# Minibinder substitutions against a TPA1/OFD1 domain protein

The binder covered a patch of largely hydrophobic strand residues, bordered by loops and a helical segment. This surface belongs to a bacterial prolyl 3,4-dihydroxylase TPA1/OFD1 N-terminal domain-containing protein.

Target sequence: MILPDFSRTVNRSDPFPNFRSQDVIDRELADAMLDWLDEEAPWKLRIADFYEQHEFSLSDRPGPGILGAFTSGPFVKAVGSELSRRFAAPSLALVDVTVHRLVEGQTIKVHNDEIGEEETHRLLLQVNRGWRAEQGGLLMLFAGDDSASLTDVVMPSHRSAFAFEISQQSYHAVSTVRTGARDTIVYTFRKTG

Starting 63-residue minibinder: MKYEFLTEEQKEQFKEIIRKNGGNDSLMFKKGYKLFKKLDKKPPDDSAQEFMDVMRALIAEVD

Backbone model:
Amino acid sequence: MILPDFSRTVNRSDPFPNFRSQDVIDRELADAMLDWLDEEAPWKLRIADFYEQHEFSLSDRPGPGILGAFTSGPFVKAVGSELSRRFAAPSLALVDVTVHRLVEGQTIKVHNDEIGEEETHRLLLQVNRGWRAEQGGLLMLFAGDDSASLTDVVMPSHRSAFAFEISQQSYHAVSTVRTGARDTIVYTFRKTG
Amino acid sequence: MKYEFLTEEQKEQFKEIIRKNGGNDSLMFKKGYKLFKKLDKKPPDDSAQEFMDVMRALIAEVD
Repeated sequence: MILPDFSRTVNRSDPFPNFRSQDVIDRELADAMLDWLDEEAPWKLRIADFYEQHEFSLSDRPGPGILGAFTSGPFVKAVGSELSRRFAAPSLALVDVTVHRLVEGQTIKVHNDEIGEEETHRLLLQVNRGWRAEQGGLLMLFAGDDSASLTDVVMPSHRSAFAFEISQQSYHAVSTVRTGARDTIVYTFRKTG
Repeated sequence: MKYEFLTEEQKEQFKEIIRKNGGNDSLMFKKGYKLFKKLDKKPPDDSAQEFMDVMRALIAEVD
């Protein structure tokens, strides 16, 4: 049974409630996912007001073999349980598991993801072997909707996770990717209780 | 230009932050942003993106 490992997790409350984890999945699993994303994944380009990225639903189009673990019942339950525990949320149901890729020139502008109570919690699991700060694509956290309120910067390091409660204050952005492909597996949950 | 508005002294201040904080990217960027906010001449519009571009360019020069 392949499960996420949250033993190396740090909680933060500034600029908004979040936690960050290292080594959440085995290197072999992360590398295999990255290989599949590079070679066979059914990417679709999406262009929106504040971002351009490639994406697809991993729930709808799971990867073969061991890659099915990312959307397996036990794995999803473990992610939801960790979010529930760390944010003291009563109960969470999976909305979707999606994969997002930013390539050279792509960025995500400041936004908070708040669209009502349909999506309340997210965990961003990174698959980015050897990512360096000069490649861009760093997660930026903001105290408000103003670009000048930048408070923290988080590397999208391979096998790392970033998790937060979606709220009117959960402002974040991704700096422009300058080289490489930045991949994130996004777990989105909704409070049910 | 990503850092054309910086004096040579200012560029060196950023580079010293980069050298001193290599291996701790979060701290490096936090200290860099404190310095960036003190500049008299800031880019309009998207100051966080401009800051990140300045930092990545100066990181490359330190290497």

All structures and outcomes were computed, and nothing was measured in a lab. Each candidate was built on the running best, and its substitutions were carried forward only if it ranked higher.

## 1. F29->I + D63->N

F29, in the binder's second helix, packed against target A133, L138 and V153, while the terminal D63 lay near target E134. With both substitutions, the binder was predicted to grip the target worse. No reliable bound arrangement emerged, so contacts could not explain the loss.

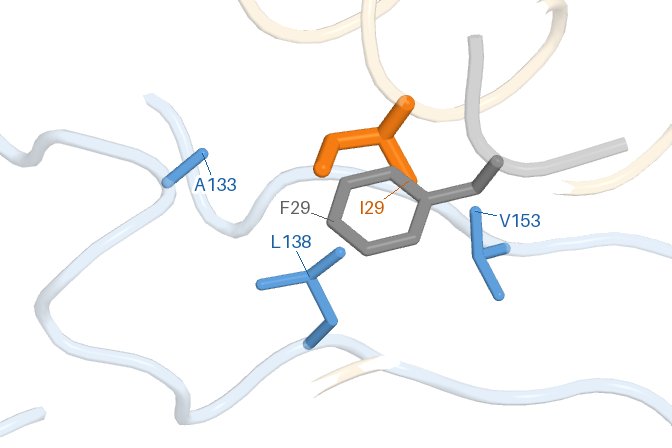
F29->I beside target A133, L138 and V153, with the old side chain gray, the new one orange and target residues blue. Throughout, dashed lines are the polar contacts of just the one model drawn; some don't hold up in repeat predictions, and the text doesn't count them.

## 2. D63->N

Binder D63 held its negative charge close to that of target E134. Per the model, this substitution alone probably boosted affinity greatly, and it was carried forward. The neutral N63 hydrogen-bonded to E134, apparently turning repulsion into attraction. This also pointed to I29 as the liability in candidate 1.

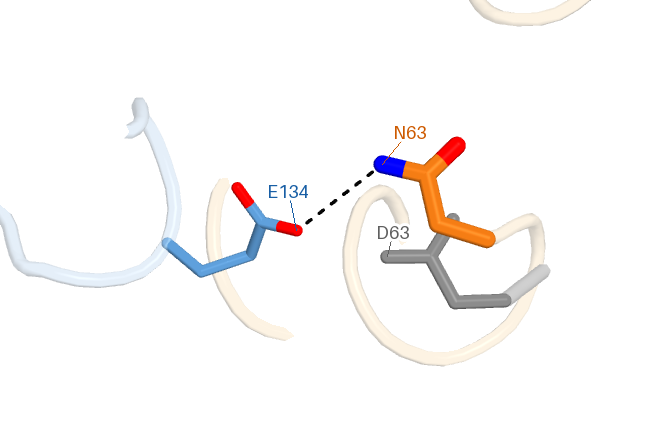
D63->N beside target E134.

## 3. R56->A

R56, in the binder's third helix, rested against target E134 and R178 and hydrogen-bonded to the E134 backbone. With alanine there, predicted affinity rose, giving a new running best. A56 still touched both residues, and binder A60 now reached E134. Removing a positive charge beside R178 probably outweighed losing the hydrogen bond and binder D53's salt bridge to R178.

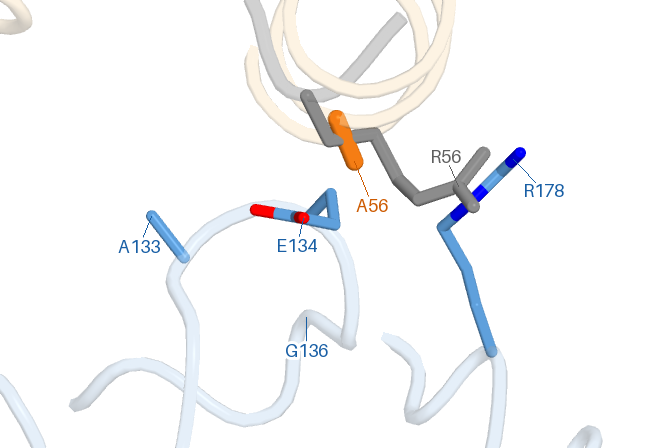
R56->A beside target A133, E134, G136 and R178.

## 4. Y33->F + A60->K

Binder Y33 touched target L150 and hydrogen-bonded to the A148 backbone, while A60 met target E134. Upon substitution, the complex was predicted to form about as readily. F33 packed against A148 and L150, K60 only grazed E134, and binder N63 lost its hydrogen bond. Ring packing may have mattered more than the tyrosine hydroxyl.

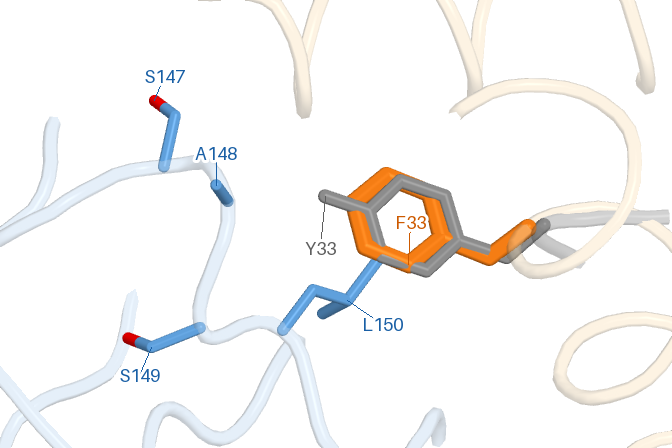
Y33->F beside target S147, A148, S149 and L150.

## 5. F29->M + A60->H

Binder F29 covered target A133, L138 and V153, and A60 lay against target E134. With the pair in place, the modelled binder appeared to underperform the running best. M29 missed V153, H60 found no lasting contact, and binder S26 and Y33 lost their hydrogen bonds. Binder D25 gained a salt bridge to target R132, suggesting that the second helix had shifted, though neither substitution could be singled out.

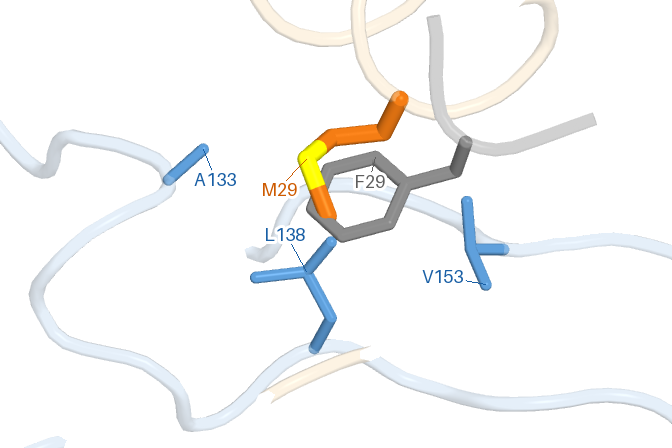
F29->M beside target A133, L138 and V153.

## 6. D25->T + F29->Y + A60->K

Binder D25 touched target M155, F29 sat on the hydrophobic patch, and A60 met target E134. From what the model said, the combination likely enhanced binding, and all three were kept. T25 reached V153 as well as M155, Y29 held L138 and V153, and K60 lay against E134. A less negative binder face may have suited the target's nearby acidic residues, but the individual contributions were not separated.

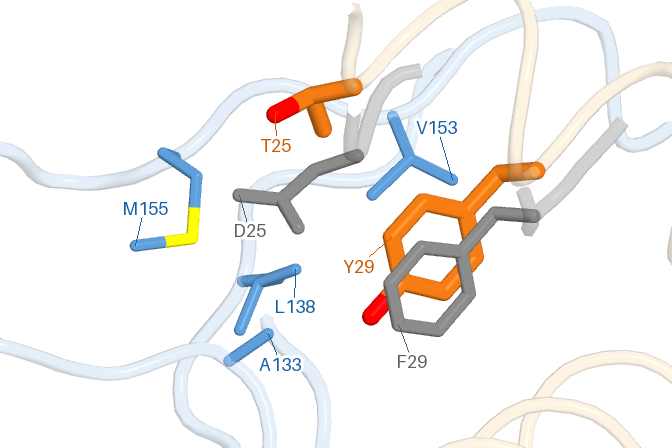
F29->Y and D25->T beside target A133, L138, V153 and M155.

## 7. A48->L + F51->W

Early in the binder's third helix, A48 nestled among target F142, S147 and L150, and F51 also touched L150. With these larger side chains, the binder was predicted to grip far worse. L48 reached target M140, but W51 scarcely met L150, and binder residues 46 to 48 lost their hydrogen bonds to S147. The added bulk probably pushed this helix end off the target loop.

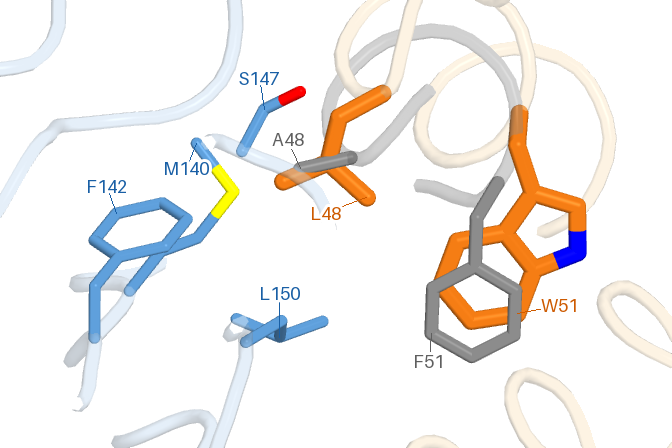
A48->L and F51->W beside target M140, F142, S147 and L150.

## 8. Y33->F

Binder Y33 lay against target A148 and L150, hydrogen-bonding to the A148 backbone. Per the model, removing its hydroxyl probably left affinity about the same, so tyrosine stayed. F33 kept both packing contacts, suggesting that the hydrogen bond added little.

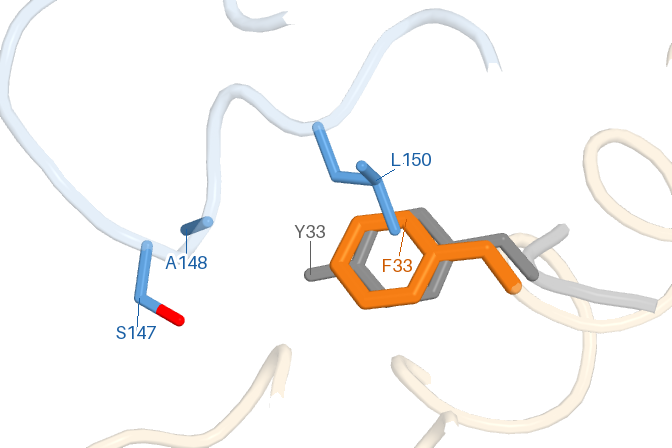
Y33->F beside target S147, A148 and L150.

## 9. S26->Y

S26, in the binder's second helix, hydrogen-bonded to target D152. When the binder carried tyrosine, its computed affinity fell. Y26 merely leaned on D152, and binder T25 lost touch with target V153. A bulky ring was probably a poor exchange for a short donor suited to the carboxylate.

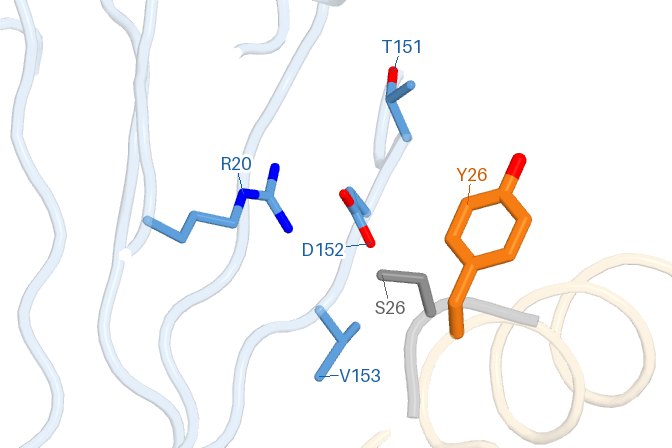
S26->Y beside target R20, T151, D152 and V153.

## 10. N63->Y

By now, binder N63 only brushed target E134. Upon the change to tyrosine, the complex was expected to form about as readily. Y63 made no stable contact, suggesting that the earlier gain here came mainly from removing a negative charge.

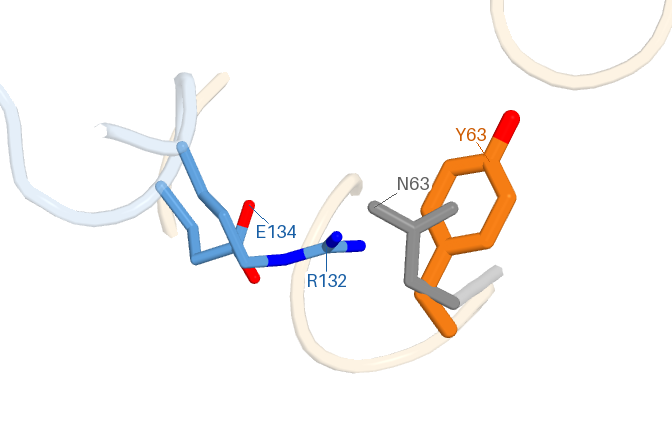
N63->Y beside target R132 and E134.

## 11. S26->N + A56->Y

Binder S26 bonded to target D152, and A56 fitted against target E134 and R178. With both replaced, the binder appeared in the prediction to fall far below the running best. N26 hydrogen-bonded to D152 and the V153 backbone, and Y56 kept alanine's partners. However, binder Q49 lost its packing against target S175, as did M52 against V153. Tyrosine may have displaced the third helix, although it was not tested alone.

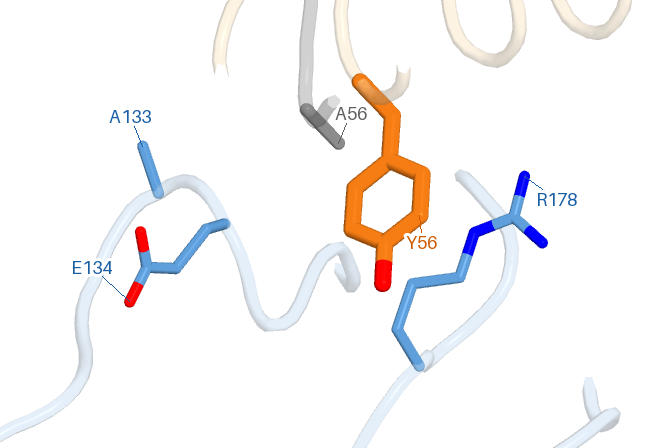
A56->Y beside target A133, E134 and R178.

## 12. D45->S

D45, in the loop before the binder's third helix, had only glancing contact with target S147. From what the model said, serine likely had little effect on binding. S45 was equally peripheral, so this side chain probably contributed little.

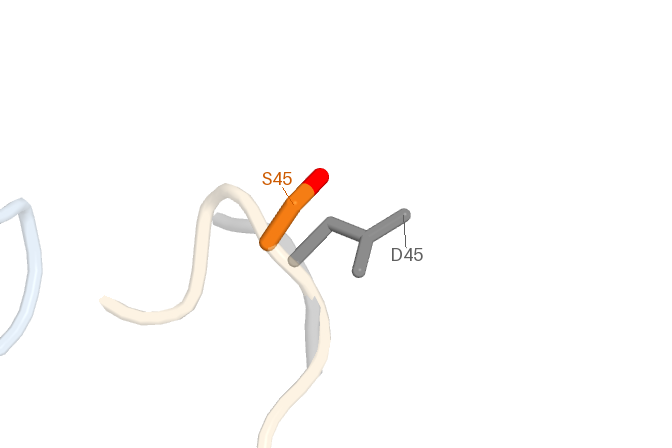
D45->S, with no target residue close enough to be drawn.

## 13. Y33->W

Binder Y33 covered target A148 and L150 and bonded to the A148 backbone. With tryptophan there, predicted affinity held steady. W33 kept the packing and hydrogen-bonded to the L150 backbone instead. This stretch of target loop seemed to accept aromatic rings of different sizes.

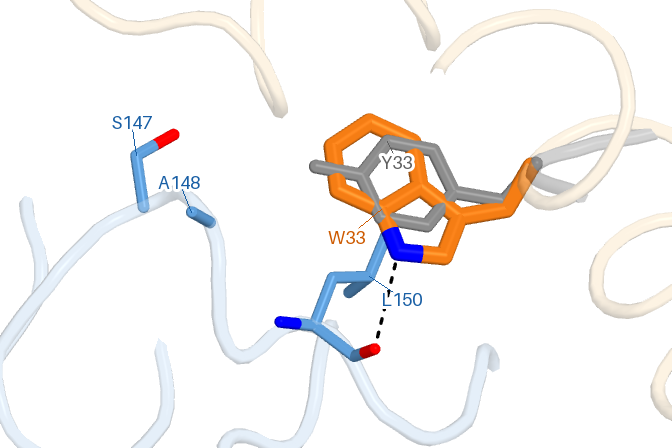
Y33->W beside target S147, A148 and L150.

## 14. F51->L

Binder F51 rested on target L150. Upon the change to leucine, the complex was predicted to form far less readily. L51 hardly reached L150, while binder M52 lost target L138 and T25 lost target V153. The phenyl ring probably both filled the gap to L150 and supported neighboring packing.

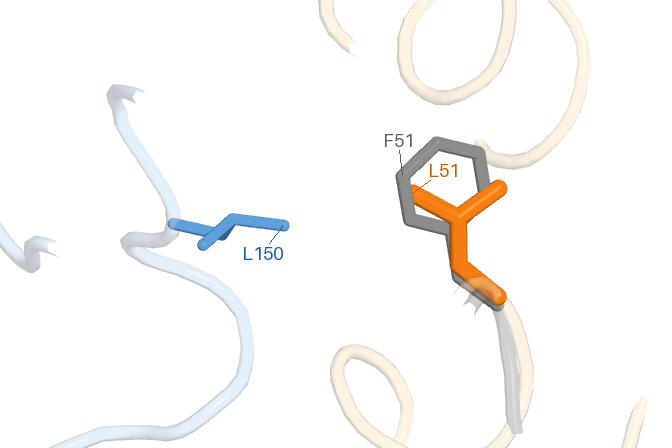
F51->L beside target L150.

## 15. A48->T + K60->R + N63->H

Binder A48 sat among target F142, S147 and L150, while K60 touched target E134 and N63 skimmed it. With all three substitutions, the modelled binder appeared to trail the running best. T48 hydrogen-bonded to the S147 backbone, but binder D46 and S47 lost their bonds to S147. H63 bonded to E134, which R60 only grazed. The disruption at S147 resembled candidate 7, suggesting crowding at position 48 without isolating it.

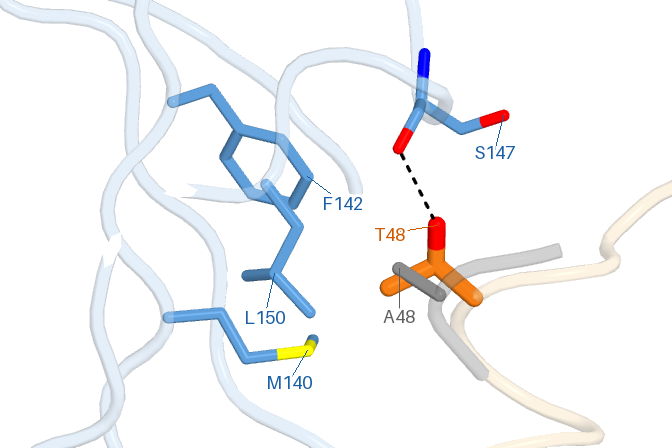
A48->T beside target M140, F142, S147 and L150.

## 16. Y29->A

Binder Y29 spanned target L138 and V153. According to the model, alanine likely diminished binding. A29 reached only V153, presumably leaving part of the hydrophobic strand surface uncovered.

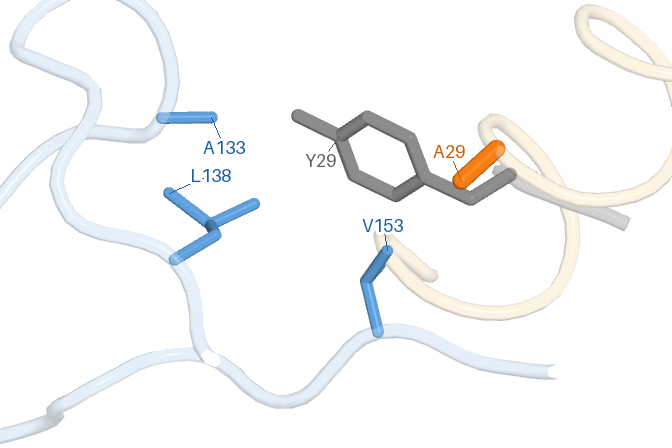
Y29->A beside target A133, L138 and V153.

## 17. F5->D + Y33->F

F5, in a loop near the binder's N-terminus, had no lasting target contact, while Y33 engaged target A148 and L150. With both substitutions, the binder was predicted to grip better and became the running best. D5 also lacked a steady contact, and F33 kept the packing. Binder D45 gained a backbone hydrogen bond to target S147 as D46 lost its bond. Because Y33->F alone had been neutral, the gain probably involved D5, alone or in combination, but the contacts did not explain how.

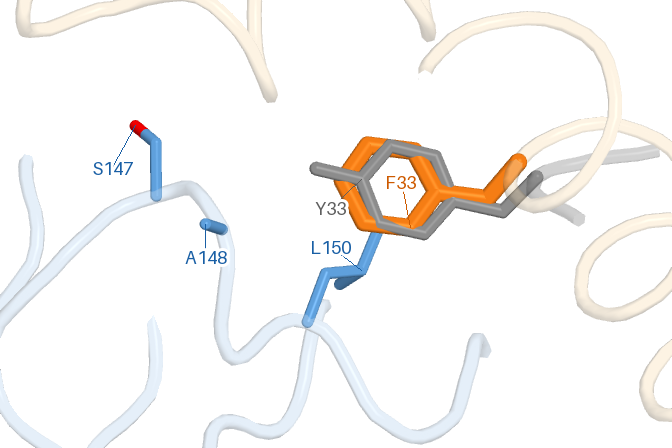
Y33->F beside target S147, A148 and L150.

## The best design and what the target wants

Candidate 17 was the best overall and ranked far above the start, with a confidently predicted interface. It carried F5->D + D25->T + F29->Y + Y33->F + R56->A + A60->K + D63->N.

Final sequence: MKYEDLTEEQKEQFKEIIRKNGGNTSLMYKKGFKLFKKLDKKPPDDSAQEFMDVMAALIKEVN

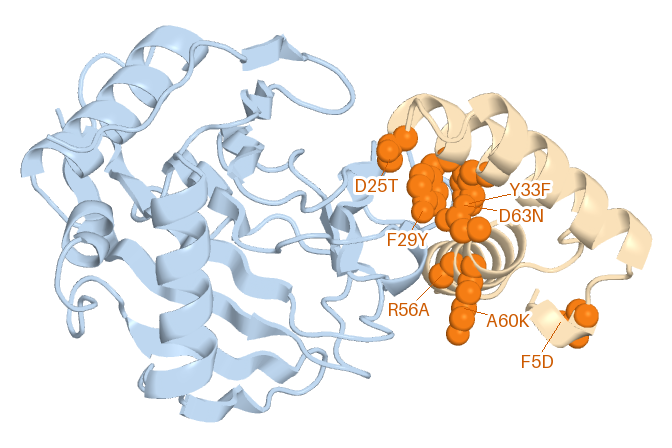
The whole final complex, with the target pale blue, the binder pale orange and side chains that differ from the start as orange spheres.

The predictions favored a hydrophobic center: phenylalanine at binder position 51 against target L150, tyrosine or phenylalanine at 29 over target L138 and V153, and an aromatic ring at 33. Binder M52 covered the strands and Q49 hydrogen-bonded to target T176, though neither was varied.

Around that center, they favored small side chains: serine at 26 for target D152, alanine at 48 beside target S147, and alanine at 56 beside target R178. Binder position 45 tolerated serine, and 63 tolerated tyrosine.

They disfavored like charges facing target E134 or R178, nonaromatic residues at 29, leucine at 51 and tyrosine at 26. Extra bulk at 48, 51 or 56 also looked risky, although those enlargements were tried only alongside other substitutions.